# Fitting a minibinder to a Sphingomonas cytoplasmic protein

The surface that the binder covered was mostly a face of beta strands, bordered by loops and by a helix at one side. It offered hydrophobic side chains, exposed backbone and a rim of charges. It belonged to a cytoplasmic protein from Sphingomonas, possibly just one domain of it.

Target sequence: MTDTMQRWTIERLAEALGASEQSEELQVERVGDVLRVTMRDHGDLAIFMSCAGEQIVVSSLLWPVDEMPDTAAFNHFLLKAQKMVPLSNFAITDVEDREYYELIGELSVESSLRTILIELRALAHNALDAAADLRHAFGTA

The binder had 75 residues and met this surface with two helices and a looping tail.

Starting sequence: MLTEEEIEKLIDKINKGIEEFNKLYEEYKALDENDKDYKEKRFEIFKQMAEAWKEVTNAVYELAFDDGSGPPFLR

The two are predicted to dock like this:
Amino acid sequence: MTDTMQRWTIERLAEALGASEQSEELQVERVGDVLRVTMRDHGDLAIFMSCAGEQIVVSSLLWPVDEMPDTAAFNHFLLKAQKMVPLSNFAITDVEDREYYELIGELSVESSLRTILIELRALAHNALDAAADLRHAFGTA
Amino acid sequence: MLTEEEIEKLIDKINKGIEEFNKLYEEYKALDENDKDYKEKRFEIFKQMAEAWKEVTNAVYELAFDDGSGPPFLR
């Protein structure tokens, strides 16, 4: 008999991520139907996690789009280069009527906890790397 | 600074946005691809799902900005 992974809910994710074996690596807080995951080994970077449709979405906000001196060139570069940023994708989102770059990850709601933890670590690492390197490689306005 | 009432409204926006997205997703899956209006209905649902997701993201980060857990890169 083949076991089938159950679908994650925010409640189940909060329990699994909040278990004592993860407590030194990350902290989890409910914010309504999303989770705030604080990555303690990555400068306390906040990652927001949600379940919608068939997927778990993890998100970290980067910096304002209008900070870049040539957004058309930078956006084009990001779209061409994002395969080199593993397990993460660049997006643009609106927050308080300002556009921000966002780094997102998307997983099946049937993913193992191990896969989810790998994604969280990758997103945190990639967000810090993007802020250190990509943000400054193209200058700022 | 957000008041308690403003925070509760933002949390409500998060919850309602996810609920709306999931409702629209079920409507999307239920579309009859043989319907003569299938492509138009599909595109309209996609637009509504994108808007619901935008509302969730905006509320999440508005709260994050208020409590200092917003992006560390703004300084």

All the structures and binding effects here were inferred by computation, and none was observed in an experiment. Each variant carried several swaps in the binder and was compared with the baseline, the best design up to that point.

## 1. Positions 61 and 63

With glutamine in place of Tyr61 and valine in place of Leu63, both in helix 2, binding was predicted to weaken sharply. Tyr61 had packed against the target's Phe48, Leu61 and Val95 and hydrogen-bonded along its Ser59–Leu61 strand. Glutamine lost those bonds and Phe48, probably the main cost, since position 63 only grazed the target.

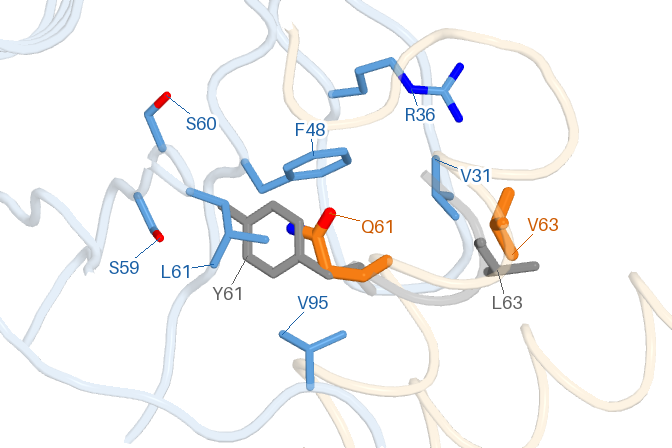
Gln61 and Val63 near the target's Val31, Phe48 and Leu61, with old side chains gray, new ones orange and target residues blue. Throughout, dashed lines are the polar contacts of just the one model drawn; the text goes by what most predictions agree on, which may be fewer bonds.

## 2. Positions 22, 25 and 58

Glycine in place of Asn22, arginine in place of Tyr25 and lysine in place of Asn58 made a far poorer predicted binder. In helix 1, Asn22 and Tyr25 had hydrogen-bonded to the target's Gly53 and Glu54; in helix 2, Asn58 had bonded to its Glu96 backbone. No reliable complex emerged, leaving the cause unresolved.

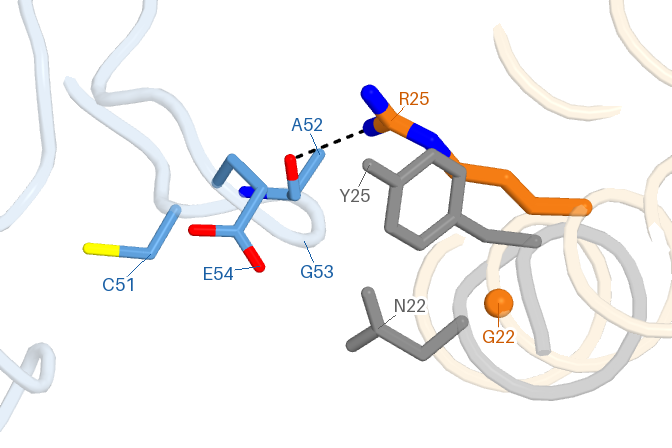
Gly22 and Arg25 with the target's Ala52, Gly53 and Glu54.

## 3. Positions 25 and 65

Histidine in place of Tyr25, with tyrosine in place of Phe65 in helix 2, was expected to reduce affinity greatly. Histidine still touched the target's Gly53 but lost Glu54, while Tyr65 kept the old contacts with the target's Leu61, Val95 and Tyr100. Either the shorter reach at 25 or an awkward hydroxyl at 65 could have been responsible.

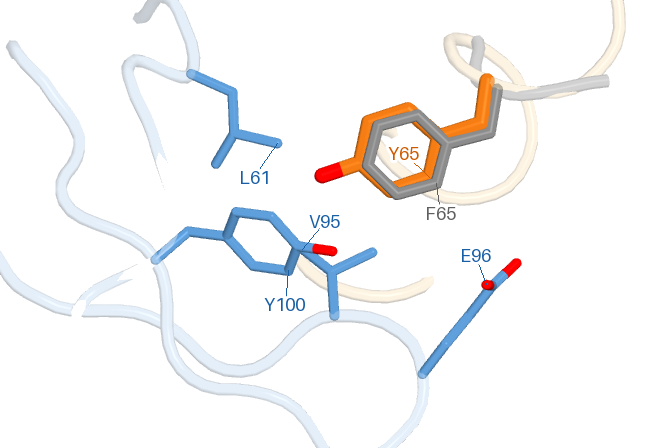
Tyr65 with the target's Leu61, Val95 and Tyr100.

## 4. Positions 60 and 74

Tyrosine in place of Val60 in helix 2 and tryptophan in place of Leu74 in the tail were together predicted to be harmless. Tyr60 stayed on the target's Phe48, trading Val34 for a hydrogen bond to Ser59. Trp74 left the target's Pro64 and Tyr100 for its Leu61. Gains and losses may have cancelled, and the baseline stood.

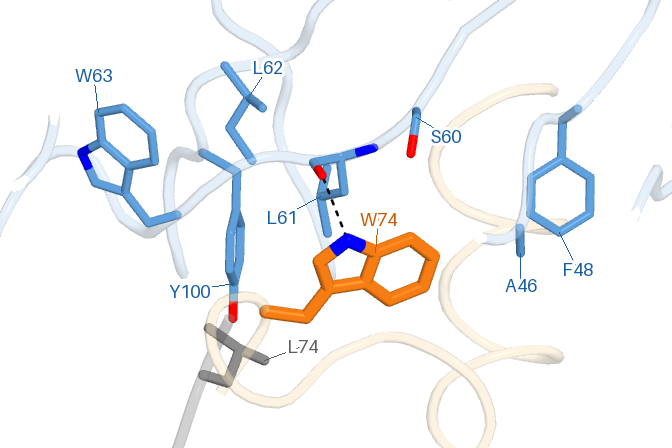
Trp74 with the target's Leu61, Leu62 and Tyr100.

## 5. Positions 22 and 63

Leucine in place of Asn22 and tyrosine in place of Leu63 were predicted to be very harmful. Both found packing, on the target's Ala52 and Val31 respectively. But leucine's side chain cannot hydrogen-bond, and the link to the target's Gly53 backbone disappeared, along with some tail contacts. The extra packing apparently could not compensate.

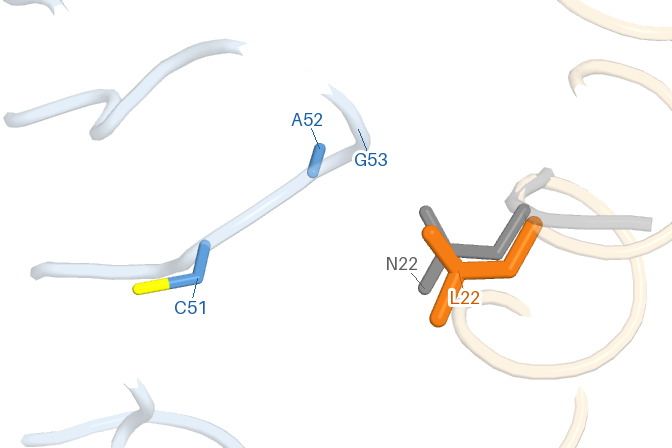
Leu22 with the target's Ala52 and Gly53.

## 6. Positions 15 and 58

Predicted binding weakened drastically with threonine in place of Asn15 in helix 1 and leucine in place of Asn58. The asparagines had bonded to the target's backbone at Asp33 and Glu96. Threonine is shorter and leucine nonpolar, so both bonds may have suffered, though the placement was too uncertain to tell.

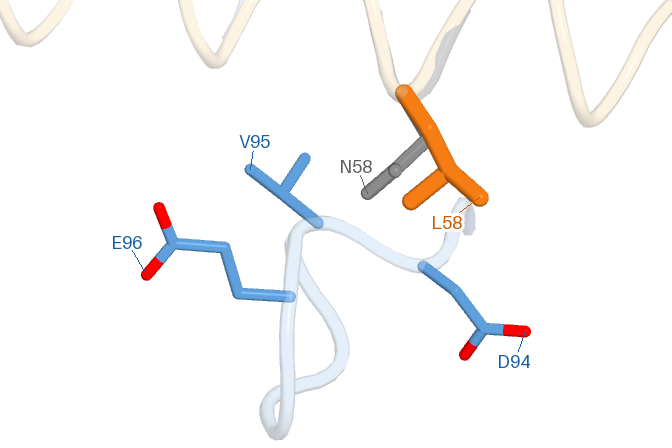
Leu58 with the target's Asp94, Val95 and Glu96.

## 7. Positions 15 and 61

Aspartate in place of Asn15 and methionine in place of Tyr61 also gave a much poorer predicted binder. It had no dependable position on the target. Aspartate would bring negative charge toward the target's Asp33, and methionine lacks the hydroxyl for bonding to the target's strand.

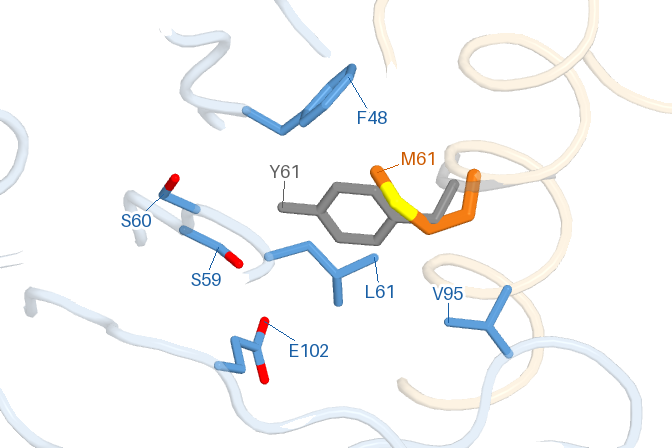
Met61 with the target's Phe48, Ser59, Leu61 and Val95.

## 8. Positions 25, 60 and 62

Phenylalanine in place of Tyr25, tyrosine in place of Val60 and arginine in place of Glu62 were expected to enhance affinity, and this became the baseline. In helix 2, Glu62 had faced the like charge of the target's Glu96; arginine formed a salt bridge instead, a plausible source of the gain. Tyr60 now spanned the target's Val31, Arg36 and Phe48. Phe25 lost a hydrogen bond but still covered the target's Gly53 and Glu54, suggesting that the ring mattered more than the hydroxyl.

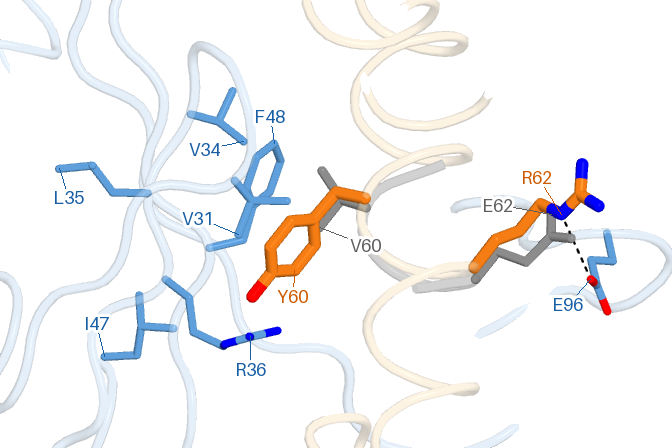
Tyr60 and Arg62 with the target's Val31, Arg36, Phe48 and Glu96.

## 9. Positions 18 and 21

Asparagine in place of both Ile18 and Phe21, in helix 1, left predicted affinity essentially unchanged. Asn18 exchanged packing on the target's Asp33 and Val34 for hydrogen bonds to the Asp33 backbone and Ser50, while Asn21 still touched the target's Ala52. Polar contacts seemed able to stand in for hydrophobic ones here, but the swaps were not kept.

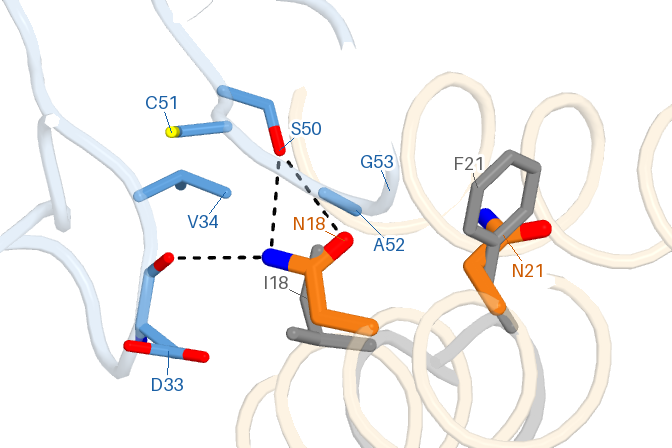
Asn18 and Asn21 with the target's Asp33, Ser50 and Ala52.

## 10. Positions 11, 60 and 74

Tyrosine in place of Ile11, leucine in place of Tyr60 and histidine in place of Leu74 were predicted to weaken binding greatly. Tyr11, at the fringe of helix 1, gained packing on the target's Val31. Leu60 gave up the target's Arg36 for Val34, and His74 left its Pro64 without finding a stable partner. Those losses may have outweighed the new packing.

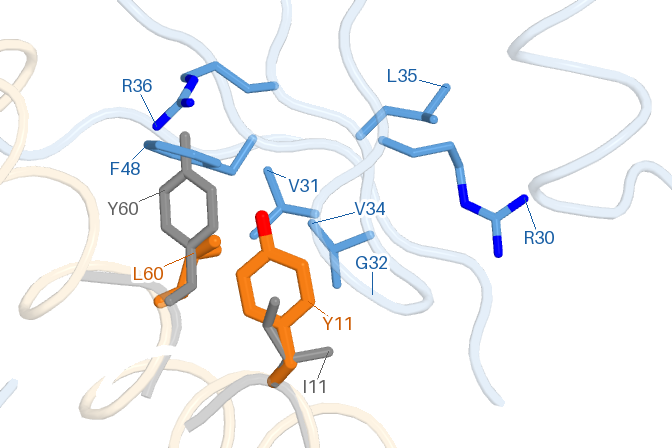
Tyr11 and Leu60 with the target's Val31, Val34, Arg36 and Phe48.

## 11. Positions 21 and 71

Tyrosine in place of Phe21 and serine in place of Pro71 produced a better predicted binder, the new baseline. Tyr21 extended its packing from the target's Ala52 to Gly53. In the tail, proline had only rested on the target's Leu61; serine also hydrogen-bonded to the backbone there and at Leu62. This may have steadied the tail, whose Phe73 and Leu74 picked up the target's Leu45 and Tyr100.

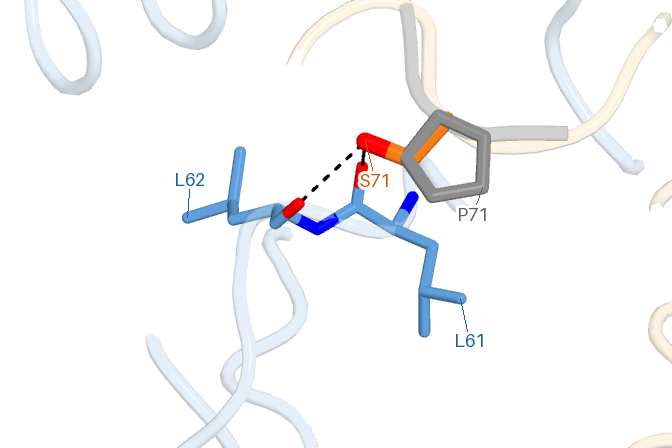
Ser71 with the target's Leu61 and Leu62.

## 12. Positions 11 and 71

Alanine in place of Ile11 and leucine in place of Ser71 were expected to reduce affinity. Ala11 touched the target's Val31, where isoleucine had only skimmed Gly32. Leu71 still packed on the target's Leu61 but lost the backbone bonds, supporting the idea that serine's hydrogen bonding was useful.

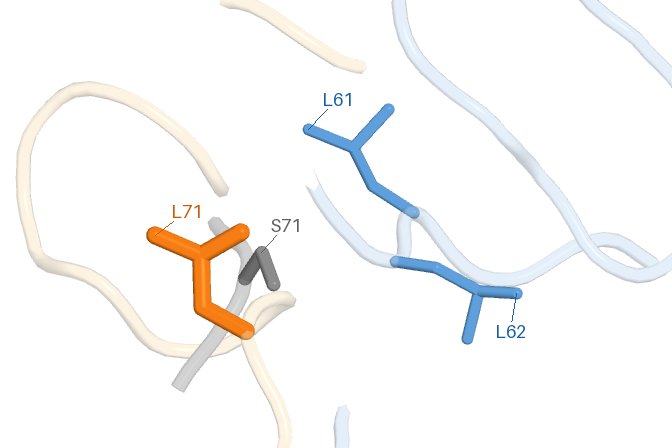
Leu71 with the target's Leu61 and Leu62.

## 13. Positions 61 and 63

Asparagine in place of Tyr61 and glutamate in place of Leu63 were predicted to do great harm. Asn61, like glutamine earlier, lost the strand hydrogen bonds and the target's Phe48, so polarity without tyrosine's reach seemed insufficient. Glu63 formed a salt bridge with the target's Arg36 but also approached its negatively charged Glu29.

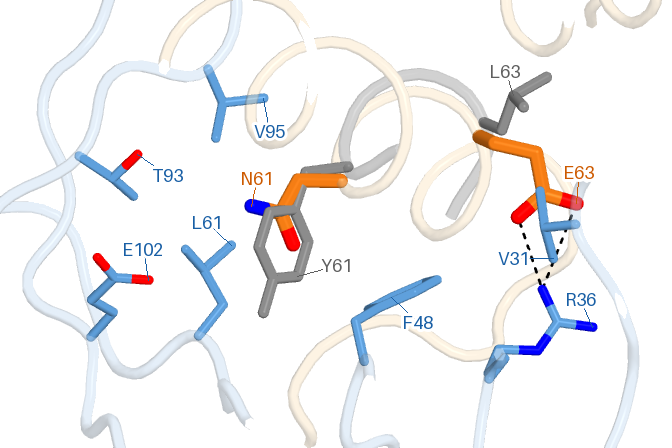
Asn61 and Glu63 with the target's Val31, Arg36, Leu61 and Val95.

## 14. Positions 18 and 61

Valine in place of both Ile18 and Tyr61 made a far poorer predicted binder. No convincing complex was found. Position 18 had already accepted asparagine, so suspicion fell mainly on position 61, where valine offered neither ring nor hydroxyl.

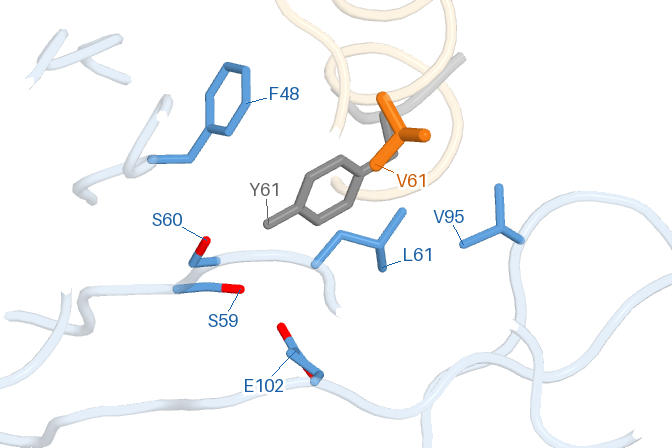
Val61 with the target's Phe48, Ser59, Leu61 and Val95.

## 15. Positions 53 and 58

Phenylalanine in place of Trp53 and aspartate in place of Asn58, both in helix 2, were predicted to strengthen binding and joined the baseline. Phe53 kept the packing on the target's Phe48, Ser50 and Val57, and Asp58 kept the bond to its Glu96 backbone. The binder's Tyr61 even lost touch with Phe48, so the contacts did not explain the gain.

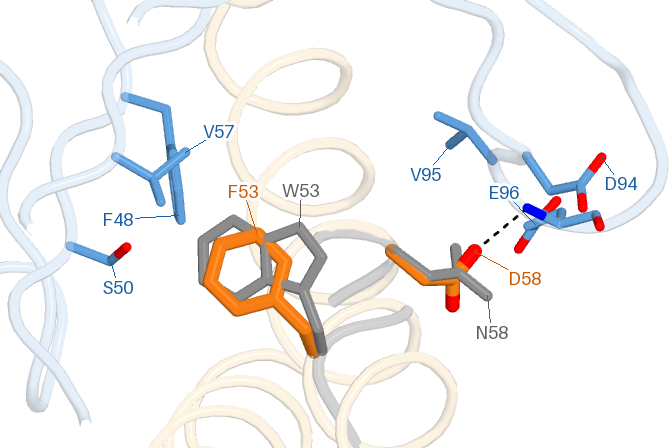
Phe53 and Asp58 with the target's Phe48, Ser50, Val57 and Glu96.

## 16. Positions 25 and 62

Predicted affinity fell with valine in place of Phe25 and tyrosine in place of Arg62. Valine no longer reached the target's Glu54, although the binder's Lys29 formed a salt bridge there. Tyr62 touched the target's Glu96 without a charge to pair with it, and neighboring Tyr61 lost its strand hydrogen bonds. Any of these losses could have contributed.

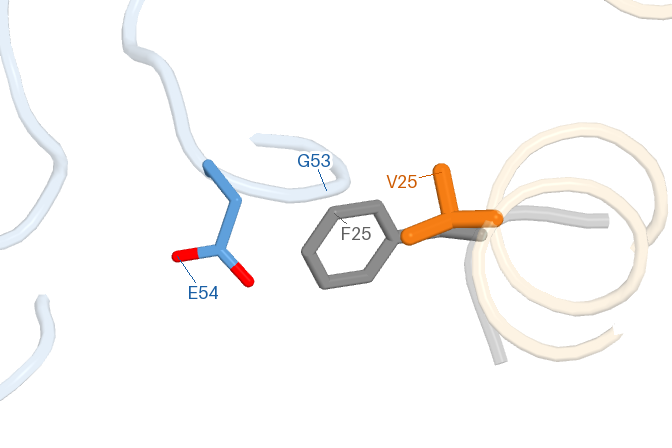
Val25 with the target's Gly53 and Glu54.

## 17. Positions 22 and 25

Lysine in place of Asn22 and leucine in place of Phe25 were expected to reduce affinity severely. The binder could not be placed reliably. Both the amide and the ring that had met the target's Gly53–Glu54 turn were gone, a likely reason.

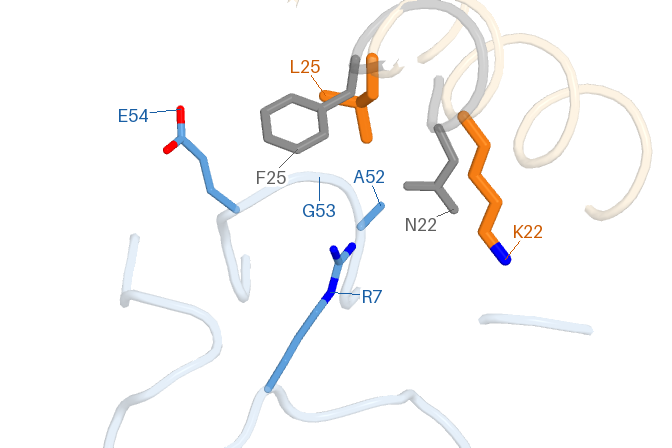
Lys22 and Leu25, laid onto the earlier design's pose, with the target's Ala52, Gly53 and Glu54.

## 18. Positions 60, 61 and 72

Phenylalanine in place of Tyr60, aspartate in place of Tyr61 and phenylalanine in place of Pro72 were predicted to be highly harmful. Again the binding geometry was uncertain. Aspartate would put a short, charged group among hydrophobic residues, but losing Tyr60's hydroxyl or the tail proline that lay on the target's Leu45 may also have mattered.

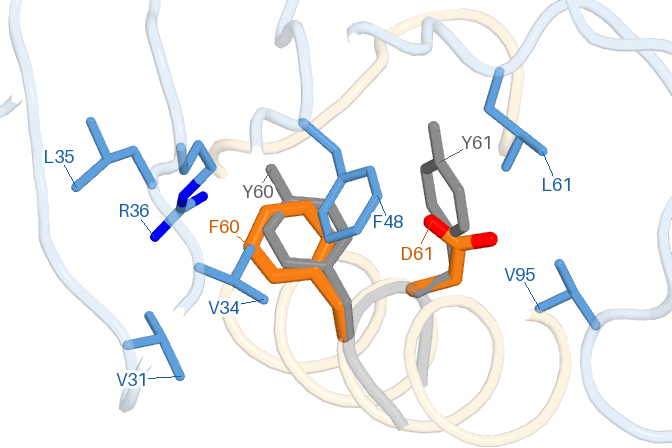
Phe60 and Asp61 with the target's Arg36, Phe48, Leu61 and Val95.

## 19. Positions 57 and 65

Lysine in place of Thr57 in helix 2 and methionine in place of Phe65 were predicted to be neutral. Lys57 stayed on the target's Phe48 and added a salt bridge to its Glu102, while Met65 kept the target's Val95 and Tyr100 but lost Leu61. The effects may have balanced, and neither swap was kept.

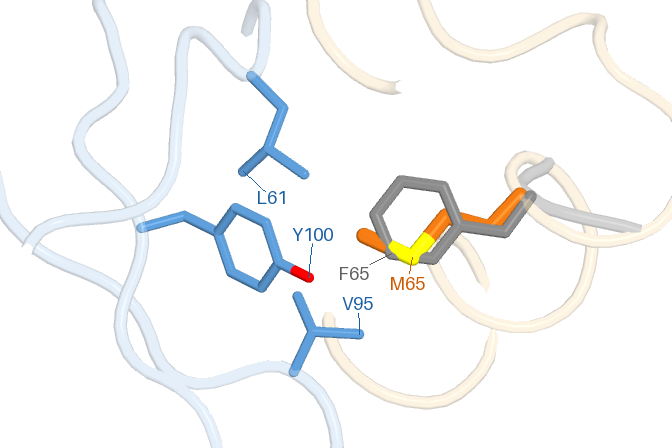
Met65 with the target's Leu61, Val95 and Tyr100.

## What the predictions favored

The best design was variant 15, a far better predicted binder than the start. Its confidently modelled interface carried the swaps to Tyr21, Phe25, Phe53, Asp58, Tyr60, Arg62 and Ser71.

Final sequence: MLTEEEIEKLIDKINKGIEEYNKLFEEYKALDENDKDYKEKRFEIFKQMAEAFKEVTDAYYRLAFDDGSGSPFLR

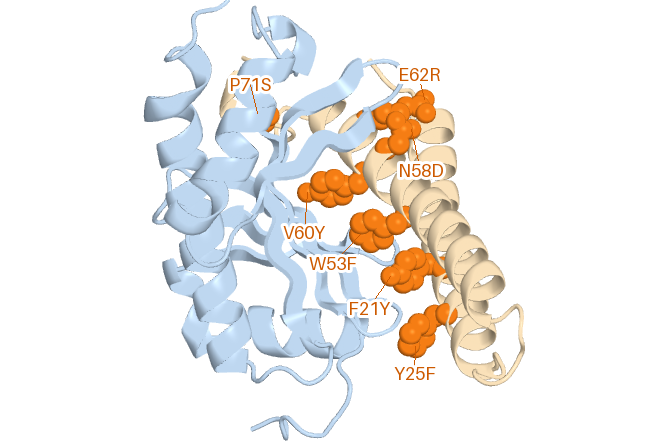
The final complex, with the target pale blue, the binder pale orange and side chains that differ from the start as orange spheres.

No swap was tested alone, so these preferences remained inferences. Above all, the predictions favored Tyr61, which combined packing with hydrogen bonds to the target's strand. They also favored short polar side chains facing exposed target backbone: Asn15 at Asp33, Asn22 at Gly53, Asp58 at Glu96, and Ser71 at Leu61 and Leu62.

Aromatic rings suited binder positions 21 and 25 over the target's Ala52–Glu54 turn, and positions 53 and 60 around its Phe48. Hydrophobic Phe65 and Leu74 covered its Tyr100, while Phe73, never varied, reached the flanking helix. At the rim, the binder's Lys54, Arg62 and Asp67 complemented the target's Asp94, Glu96 and Arg36.

Binder positions 18, 21, 57 and 65 showed some tolerance. The predictions argued against replacing Tyr61, Asn15 or Asn22, putting smaller or nonaromatic side chains at 25, placing negative charge at 62, and trading hydrogen bonds to the target's backbone for hydrophobic bulk.